# Designing a minibinder against a DUF1492 domain-containing protein

Target, a DUF1492 domain-containing protein: MCYIVTDKELSKQAKEYFAQIRKTDRLIQRLTDTVQTLRSSLTSQSYELNPDKVQTSGPKNTLEETVAKIVDLEADINRRIEELVDMKQEAFTMISRIPDLDQQNILIGRYIQLKKWEDIALEVNFSIQWVYELHWKGLLAFSQANSEFFRNREKQSATG

Starting binder: DDDDDDRRRAAREVRRILREIARRLRRGEATEEDRRIARAAMKFGIRSNNFDLFFAASILYQELSQ

Predicted structure:
Amino acid sequence: MCYIVTDKELSKQAKEYFAQIRKTDRLIQRLTDTVQTLRSSLTSQSYELNPDKVQTSGPKNTLEETVAKIVDLEADINRRIEELVDMKQEAFTMISRIPDLDQQNILIGRYIQLKKWEDIALEVNFSIQWVYELHWKGLLAFSQANSEFFRNREKQSATG
Amino acid sequence: DDDDDDRRRAAREVRRILREIARRLRRGEATEEDRRIARAAMKFGIRSNNFDLFFAASILYQELSQ
Repeated sequence: MCYIVTDKELSKQAKEYFAQIRKTDRLIQRLTDTVQTLRSSLTSQSYELNPDKVQTSGPKNTLEETVAKIVDLEADINRRIEELVDMKQEAFTMISRIPDLDQQNILIGRYIQLKKWEDIALEVNFSIQWVYELHWKGLLAFSQANSEFFRNREKQSATG
Repeated sequence: DDDDDDRRRAAREVRRILREIARRLRRGEATEEDRRIARAAMKFGIRSNNFDLFFAASILYQELSQ
């Protein structure tokens, strides 16, 4: 039936799965901040436009370059939001397979809602130590409830 | 400030829309348009950093995608 997999390996497997969601969320935030910076720069550049300007290379093309970069980054942000929606929907479905509802709630709060540990503890009315315990148990249950998913990823990695 | 109030108002309106979709779904009257709206609400939740709204919309979207 199965290979012996340690609790440490199961926990690491689940943490690595959730890390990809966090990375995508962080990237979207950074790209959004970059767009805000560029839009502020664009406002300053627009005051420098002059109808008498000669169309030459150099600083005069900076406005068009900034607009083009904003357009490209907004498109990239939109694509990555679509990816994050799919990633979170998949993760939510996989969390829902865990039998223990408290463990589900901890994982949802931490990895779908991205809440701080202290806020999760207040919402569920558990000690922070018990929340950490439920989290660790939840990671193990997540891997166990979704073992076929992770076995398929391991086969693909081993052959590649 | 005014931006925070606008964001809260928008979130309340999106949640109202999700409740209307949920009622249609329970009556067997949900449409493909309702599914698209639920997905848009998920994107709104991400863009507005409102993960409770994202979560509510994601449950509904999953049900509508059955």

All structures and binding effects described here, however plausible, are predictions rather than measurements.

## Step 1: I46G and S58T

Together, the binder replacements I46G and S58T are predicted to destabilize the complex severely, and the starting design remains the current lead. I46, on the binder's second helix, packs against the target's I81, L84 and V85, while S58, on the third, only grazes its Q89 and F92. The variant has no reliable pose to inspect. Glycine removes a hydrophobic side chain and favors helices poorly, so it is the likelier culprit, though the pairing prevents a firm assignment.

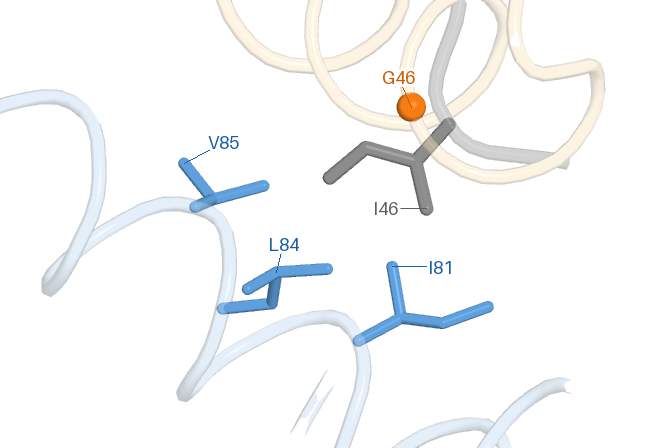
I46G near target I81, L84 and V85, with the variant laid onto the earlier pose, the old side chain gray, the new one orange and target residues blue. Each close-up shows one of several predicted models, with close polar atoms joined by dashes; the text goes by what most predictions agree on, which may be fewer bonds.

## Step 2: F55H

F55H performs about the same in silico and is not adopted. In the binder's third helix, F55 touches the target's F92 and I108; histidine reaches only F92. Elsewhere, binder F51 picks up target I112, while binder R47 loses its hydrogen bond to target N78 and binder I59 leaves F92. Phenylalanine seems dispensable at 55.

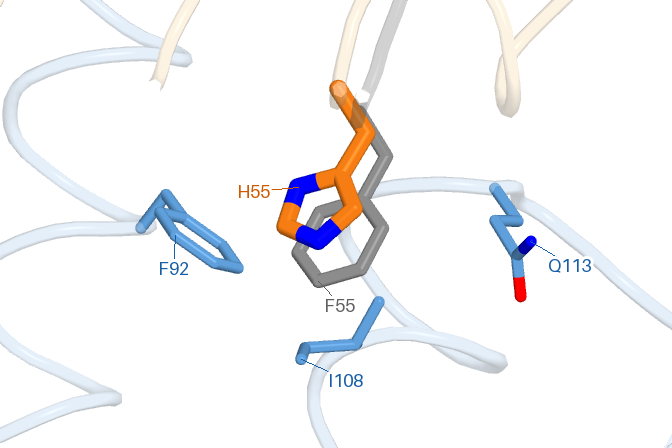
F55H with target F92, I108 and Q113.

## Step 3: F55L and S58V

The pair F55L and S58V comes out ahead in the prediction and becomes the current lead. Leucine keeps the contacts with target F92 and I108 and adds Q113. Valine packs against target Q89 and F92, which serine hardly reached. Aliphatic side chains plausibly fit well around the F92 ring, but the credit cannot be divided between them.

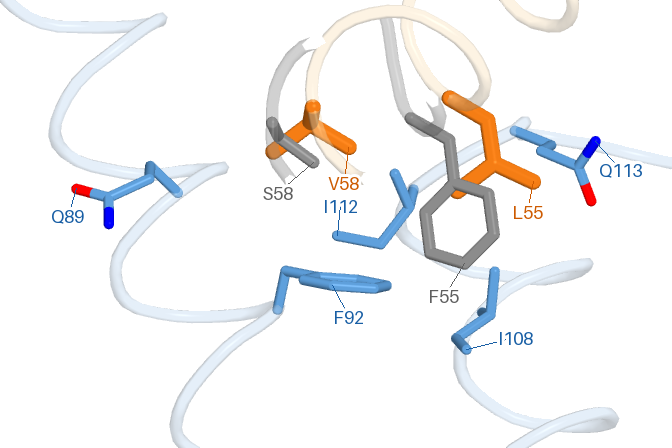
F55L and S58V with target Q89, F92, I108, I112 and Q113.

## Step 4: M42L and F54Y

With M42L and F54Y, the binder underperforms badly in silico, so both are dropped. In the current lead, M42 on the second helix rests on target V85, and F54 on the third lies against target K88 and I112. The variant cannot be placed with confidence. Both changes look conservative, yet leucine branches where methionine is flexible, and tyrosine adds a polar hydroxyl. This step alone cannot say which matters.

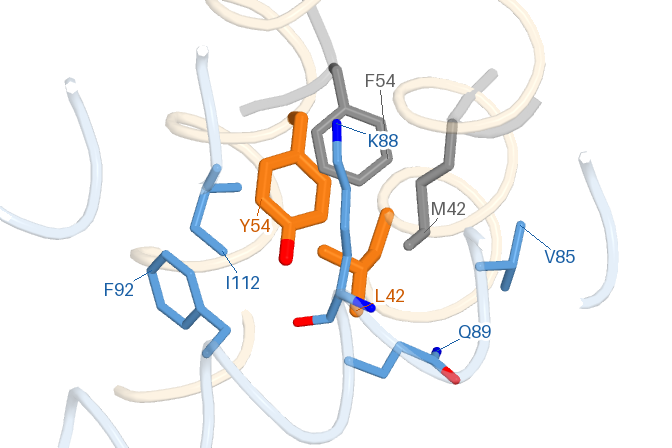
F54Y and M42L with target V85, K88, Q89, F92 and I112.

## Step 5: D52P

D52P is predicted to destabilize the complex and is set aside. Near the start of the binder's third helix, D52 hydrogen-bonds to target Q113 and forms a salt bridge with target K115. Proline can do neither and makes no lasting contact. Packing also lapses between binder R39, F51 and L55 and target V85, L114 and I108, respectively. The carboxylate probably secures this end of the helix, although proline's backbone constraint may also contribute.

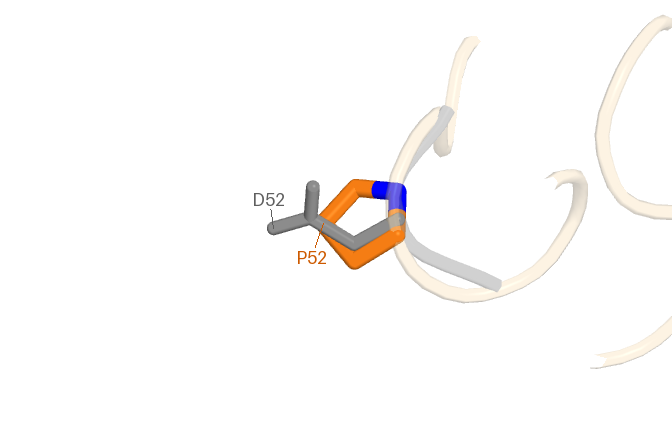
D52P, with the old binder laid onto the new pose and no target residue near enough to draw.

## Step 6: F54Y

On its own, F54Y falls far behind in the prediction, and phenylalanine stays. Again no dependable pose emerges. The hydroxyl is thus enough to cause a setback like that of step 4, leaving the effect of M42L unknown. I suspect the site by target K88 and I112 is too snug for the extra atom, or buries it without a hydrogen-bond partner.

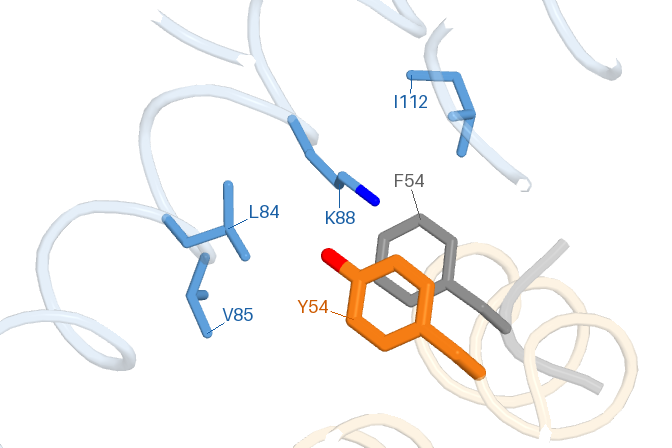
F54Y with target L84, V85, K88 and I112.

## Step 7: N49R

N49R is predicted to stabilize the complex, and the variant takes over as the current lead. From the loop between the binder's second and third helices, asparagine only brushes target Q29. Arginine packs along Q29 and forms a salt bridge with target D25, so its length and positive charge both appear useful. Meanwhile, binder R39 trades packing on target V85 for a hydrogen bond to Q89.

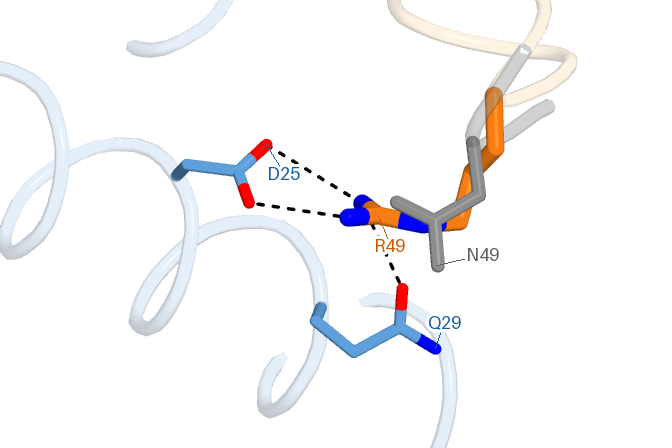
N49R with target D25 and Q29.

## Step 8: Q62Y and L64M

Combining Q62Y with L64M gives a design that outperforms in silico, and both are carried forward. Late in the binder's third helix, Q62 packs on target F92 and hydrogen-bonds to T93. Tyrosine gives up that bond and packs against both, while binder R39 regains target V85. Neither leucine nor methionine at 64 holds a contact with the target. The broad ring at 62 is the more obvious explanation, but it is not tested alone.

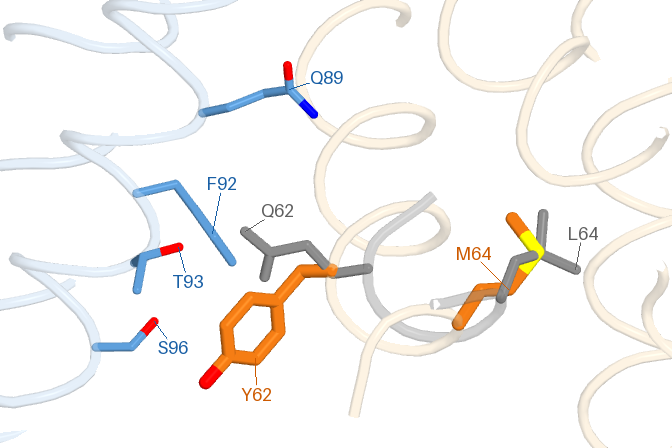
Q62Y and L64M with target Q89, F92, T93 and S96.

## Step 9: R49N

The reversal R49N comes out behind in the prediction, so arginine is retained. The salt bridge to target D25 disappears, contact with Q29 becomes marginal, and binder I46 loses target V85. This mirrors step 7 and suggests that the arginine still matters alongside the newer replacements.

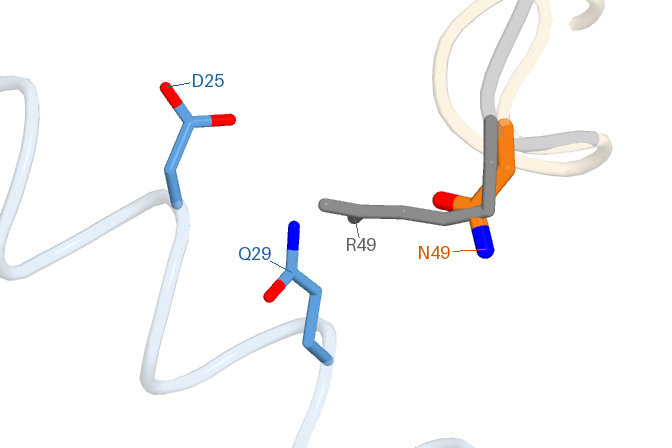
R49N with target D25 and Q29.

## Step 10: R49H

R49H underperforms in silico and is not kept. Histidine packs against target Q29 and hydrogen-bonds to it, and binder I46 gains target I28, but the bridge to D25 is gone. Shorter and mostly neutral, histidine apparently cannot make up for the missing charge pair.

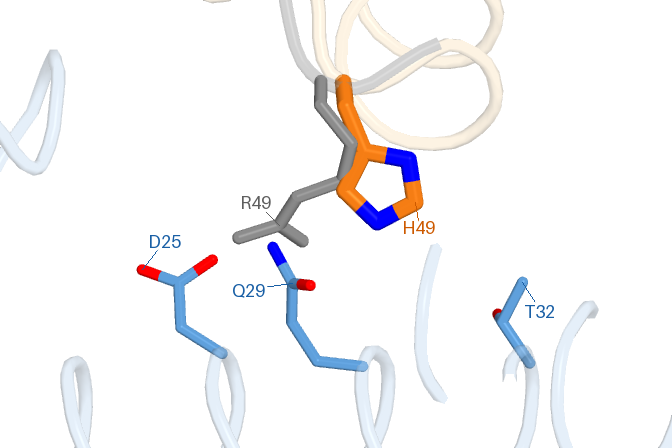
R49H with target D25, Q29 and T32.

## Step 11: R47K and I59L

Made together, R47K and I59L are predicted to destabilize the complex, leaving the current lead in place. R47, on the binder's second helix, packs on target I81 and forms a salt bridge with E74. Lysine keeps the packing but loses the bridge, perhaps because its reach is shorter. At binder position 59, leucine touches target F92 just as isoleucine does. The contacts point toward R47K, without isolating it.

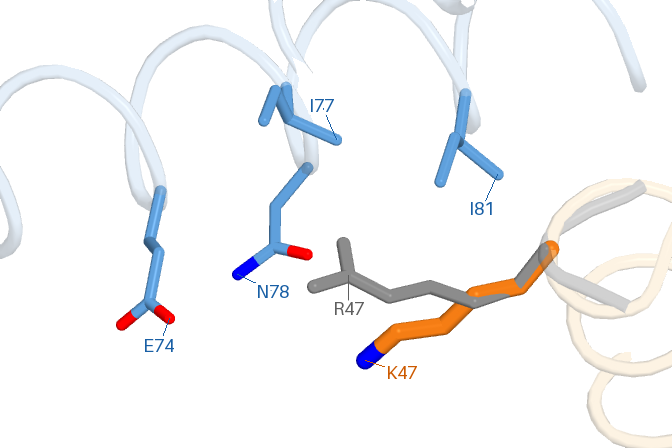
R47K with target E74, I77, N78 and I81.

## Step 12: R47K and R49W

R47K paired with R49W trails the current lead in the prediction, and neither is adopted. Lysine again keeps target I81 and misses E74. Tryptophan spreads over target Q29 and T32 but has no charge to offer D25. The new packing evidently does not offset the lost salt bridges, though each replacement's share is unknown.

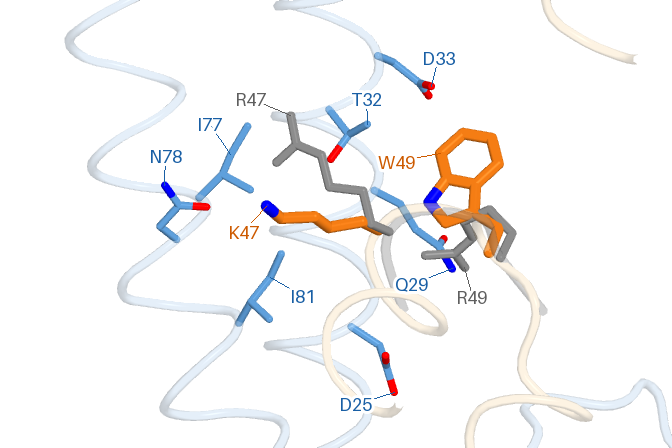
R49W and R47K with target residues including D25, Q29, T32, N78 and I81.

## Step 13: I59R

I59R leaves the predicted stability about unchanged, and isoleucine stays. Arginine still packs on target F92, presumably through the aliphatic part of its side chain, and binder F54 gains target V85. Tolerance of a charge suggests that position 59 lies at the exposed rim of the interface.

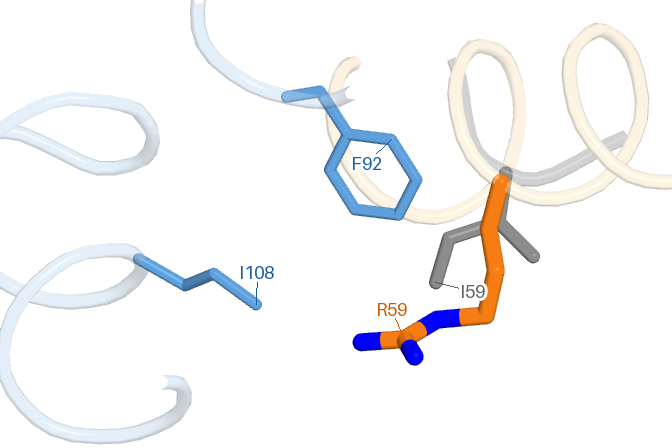
I59R with target F92 and I108.

## Step 14: R49L and F51V

The variant carrying R49L and F51V underperforms in silico and is discarded. Leucine loses target D25 and scarcely meets Q29. At the start of the binder's third helix, F51 packs on target Q113 and L114; valine keeps Q113, adding a backbone hydrogen bond, but leaves L114. Binder R39 and V58 also lose target Q89, and binder I46 loses target V85. Given steps 9 and 10, removing the arginine could explain the result, so valine's own effect is unresolved.

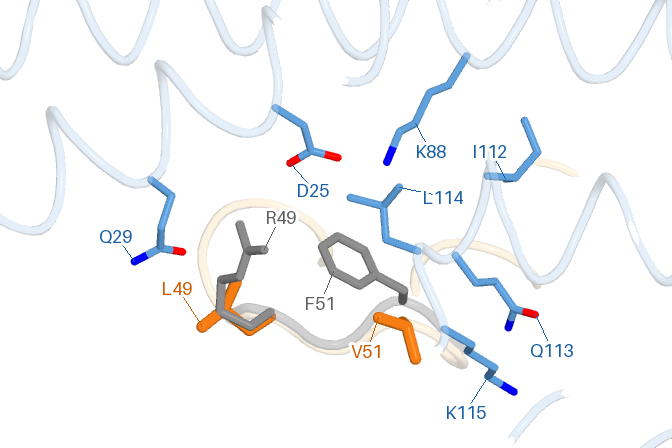
F51V and R49L with target residues including D25, Q29, Q113 and L114.

## Step 15: L25V

With L25V the prediction is essentially level, and the current lead stands. This position is in the binder's first helix, where neither side chain has a persistent contact with the target. The fold appears to accept the smaller residue.

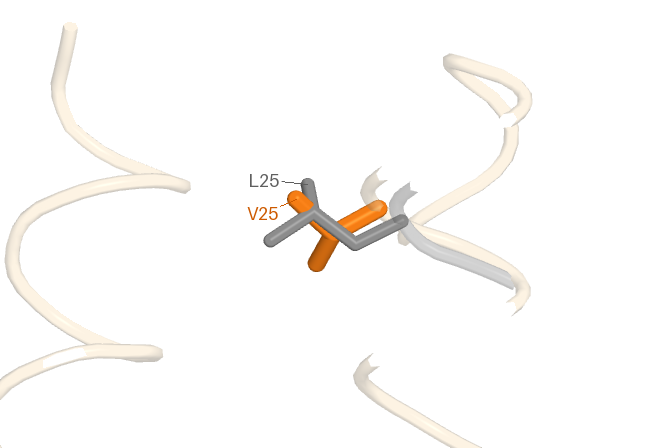
L25V, with no target residue near enough to draw.

## Step 16: Y61F

Y61F neither outperforms nor underperforms in silico, so tyrosine is kept. Either ring packs from the binder's third helix against target Q89. The hydroxyl seems to matter little here, in sharp contrast to position 54, where the same chemical difference is decisive.

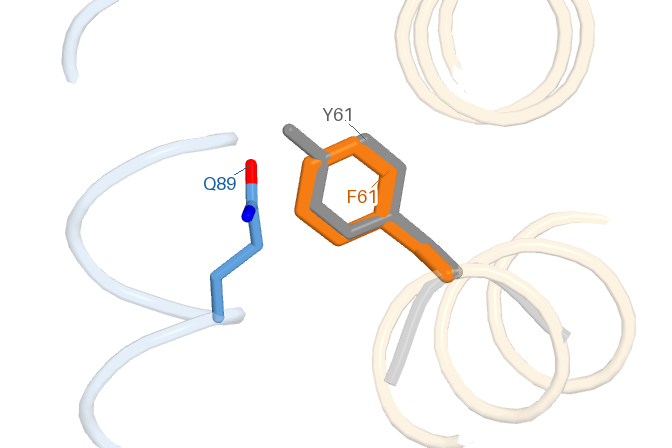
Y61F with target Q89.

## Step 17: F51S

F51S is predicted to stabilize the complex and becomes the current lead. Serine gives up the ring's packing on target L114 but stays against Q113 and gains a backbone hydrogen bond to it. A small side chain may let the start of the helix settle closer to the target. Valine makes that bond too, which fits this idea, although it comes paired with R49L in step 14.

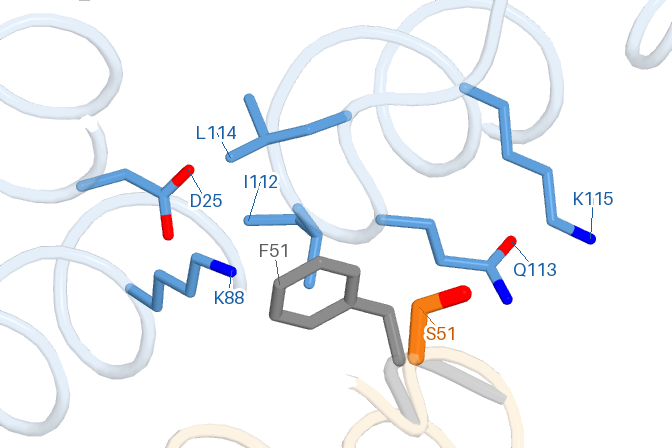
F51S with target residues including I112, Q113, L114 and K115.

## What the target asks of a binder

The best design carries N49R, F51S, F55L, S58V, Q62Y and L64M. It comes out far ahead of the start in the prediction, with a confidently modelled interface.

Final binder: DDDDDDRRRAAREVRRILREIARRLRRGEATEEDRRIARAAMKFGIRSRNSDLFLAAVILYYEMSQ

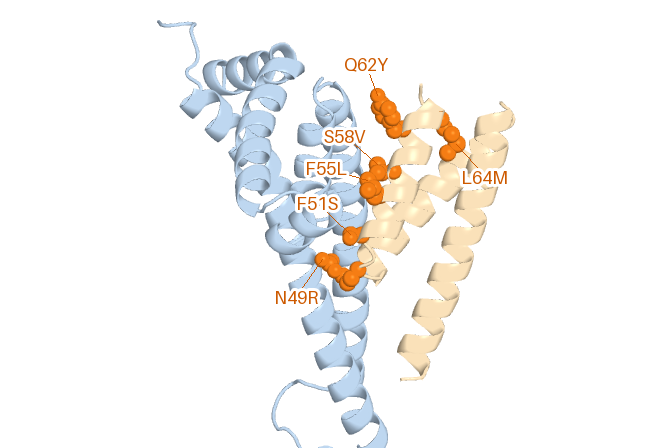
The final complex, with the target pale blue, the binder pale orange and side chains that differ from the start as orange spheres.

The predictions favor a hydrophobic center supplied by the binder's second and third helices. Binder M42 and I46 cover the target's patch at I81, L84 and V85, and binder F54 lies against target K88 and I112. Around target F92, they favor aliphatic residues at 55 and 58 and tyrosine at 62, though these gains all come from paired replacements. Position 59 accepts arginine, and 61 accepts either tyrosine or phenylalanine.

Around that center, the models favor complementary charges. Binder R49 pairs with target D25, and binder D52 with target K115 and Q113, despite the like charge of target E123 nearby. Binder R39 and K43, never varied, meet the target's acidic E82, with R39 also reaching D86. Binder R47 ends up hydrogen-bonded to target N78 and packed on I81. At 51, beside target Q113, a small serine is preferred to phenylalanine.

The predictions argue against tyrosine at 54, proline at 52 and uncharged residues at 49. Glycine at 46 and lysine at 47 also look best avoided, though neither is tested alone.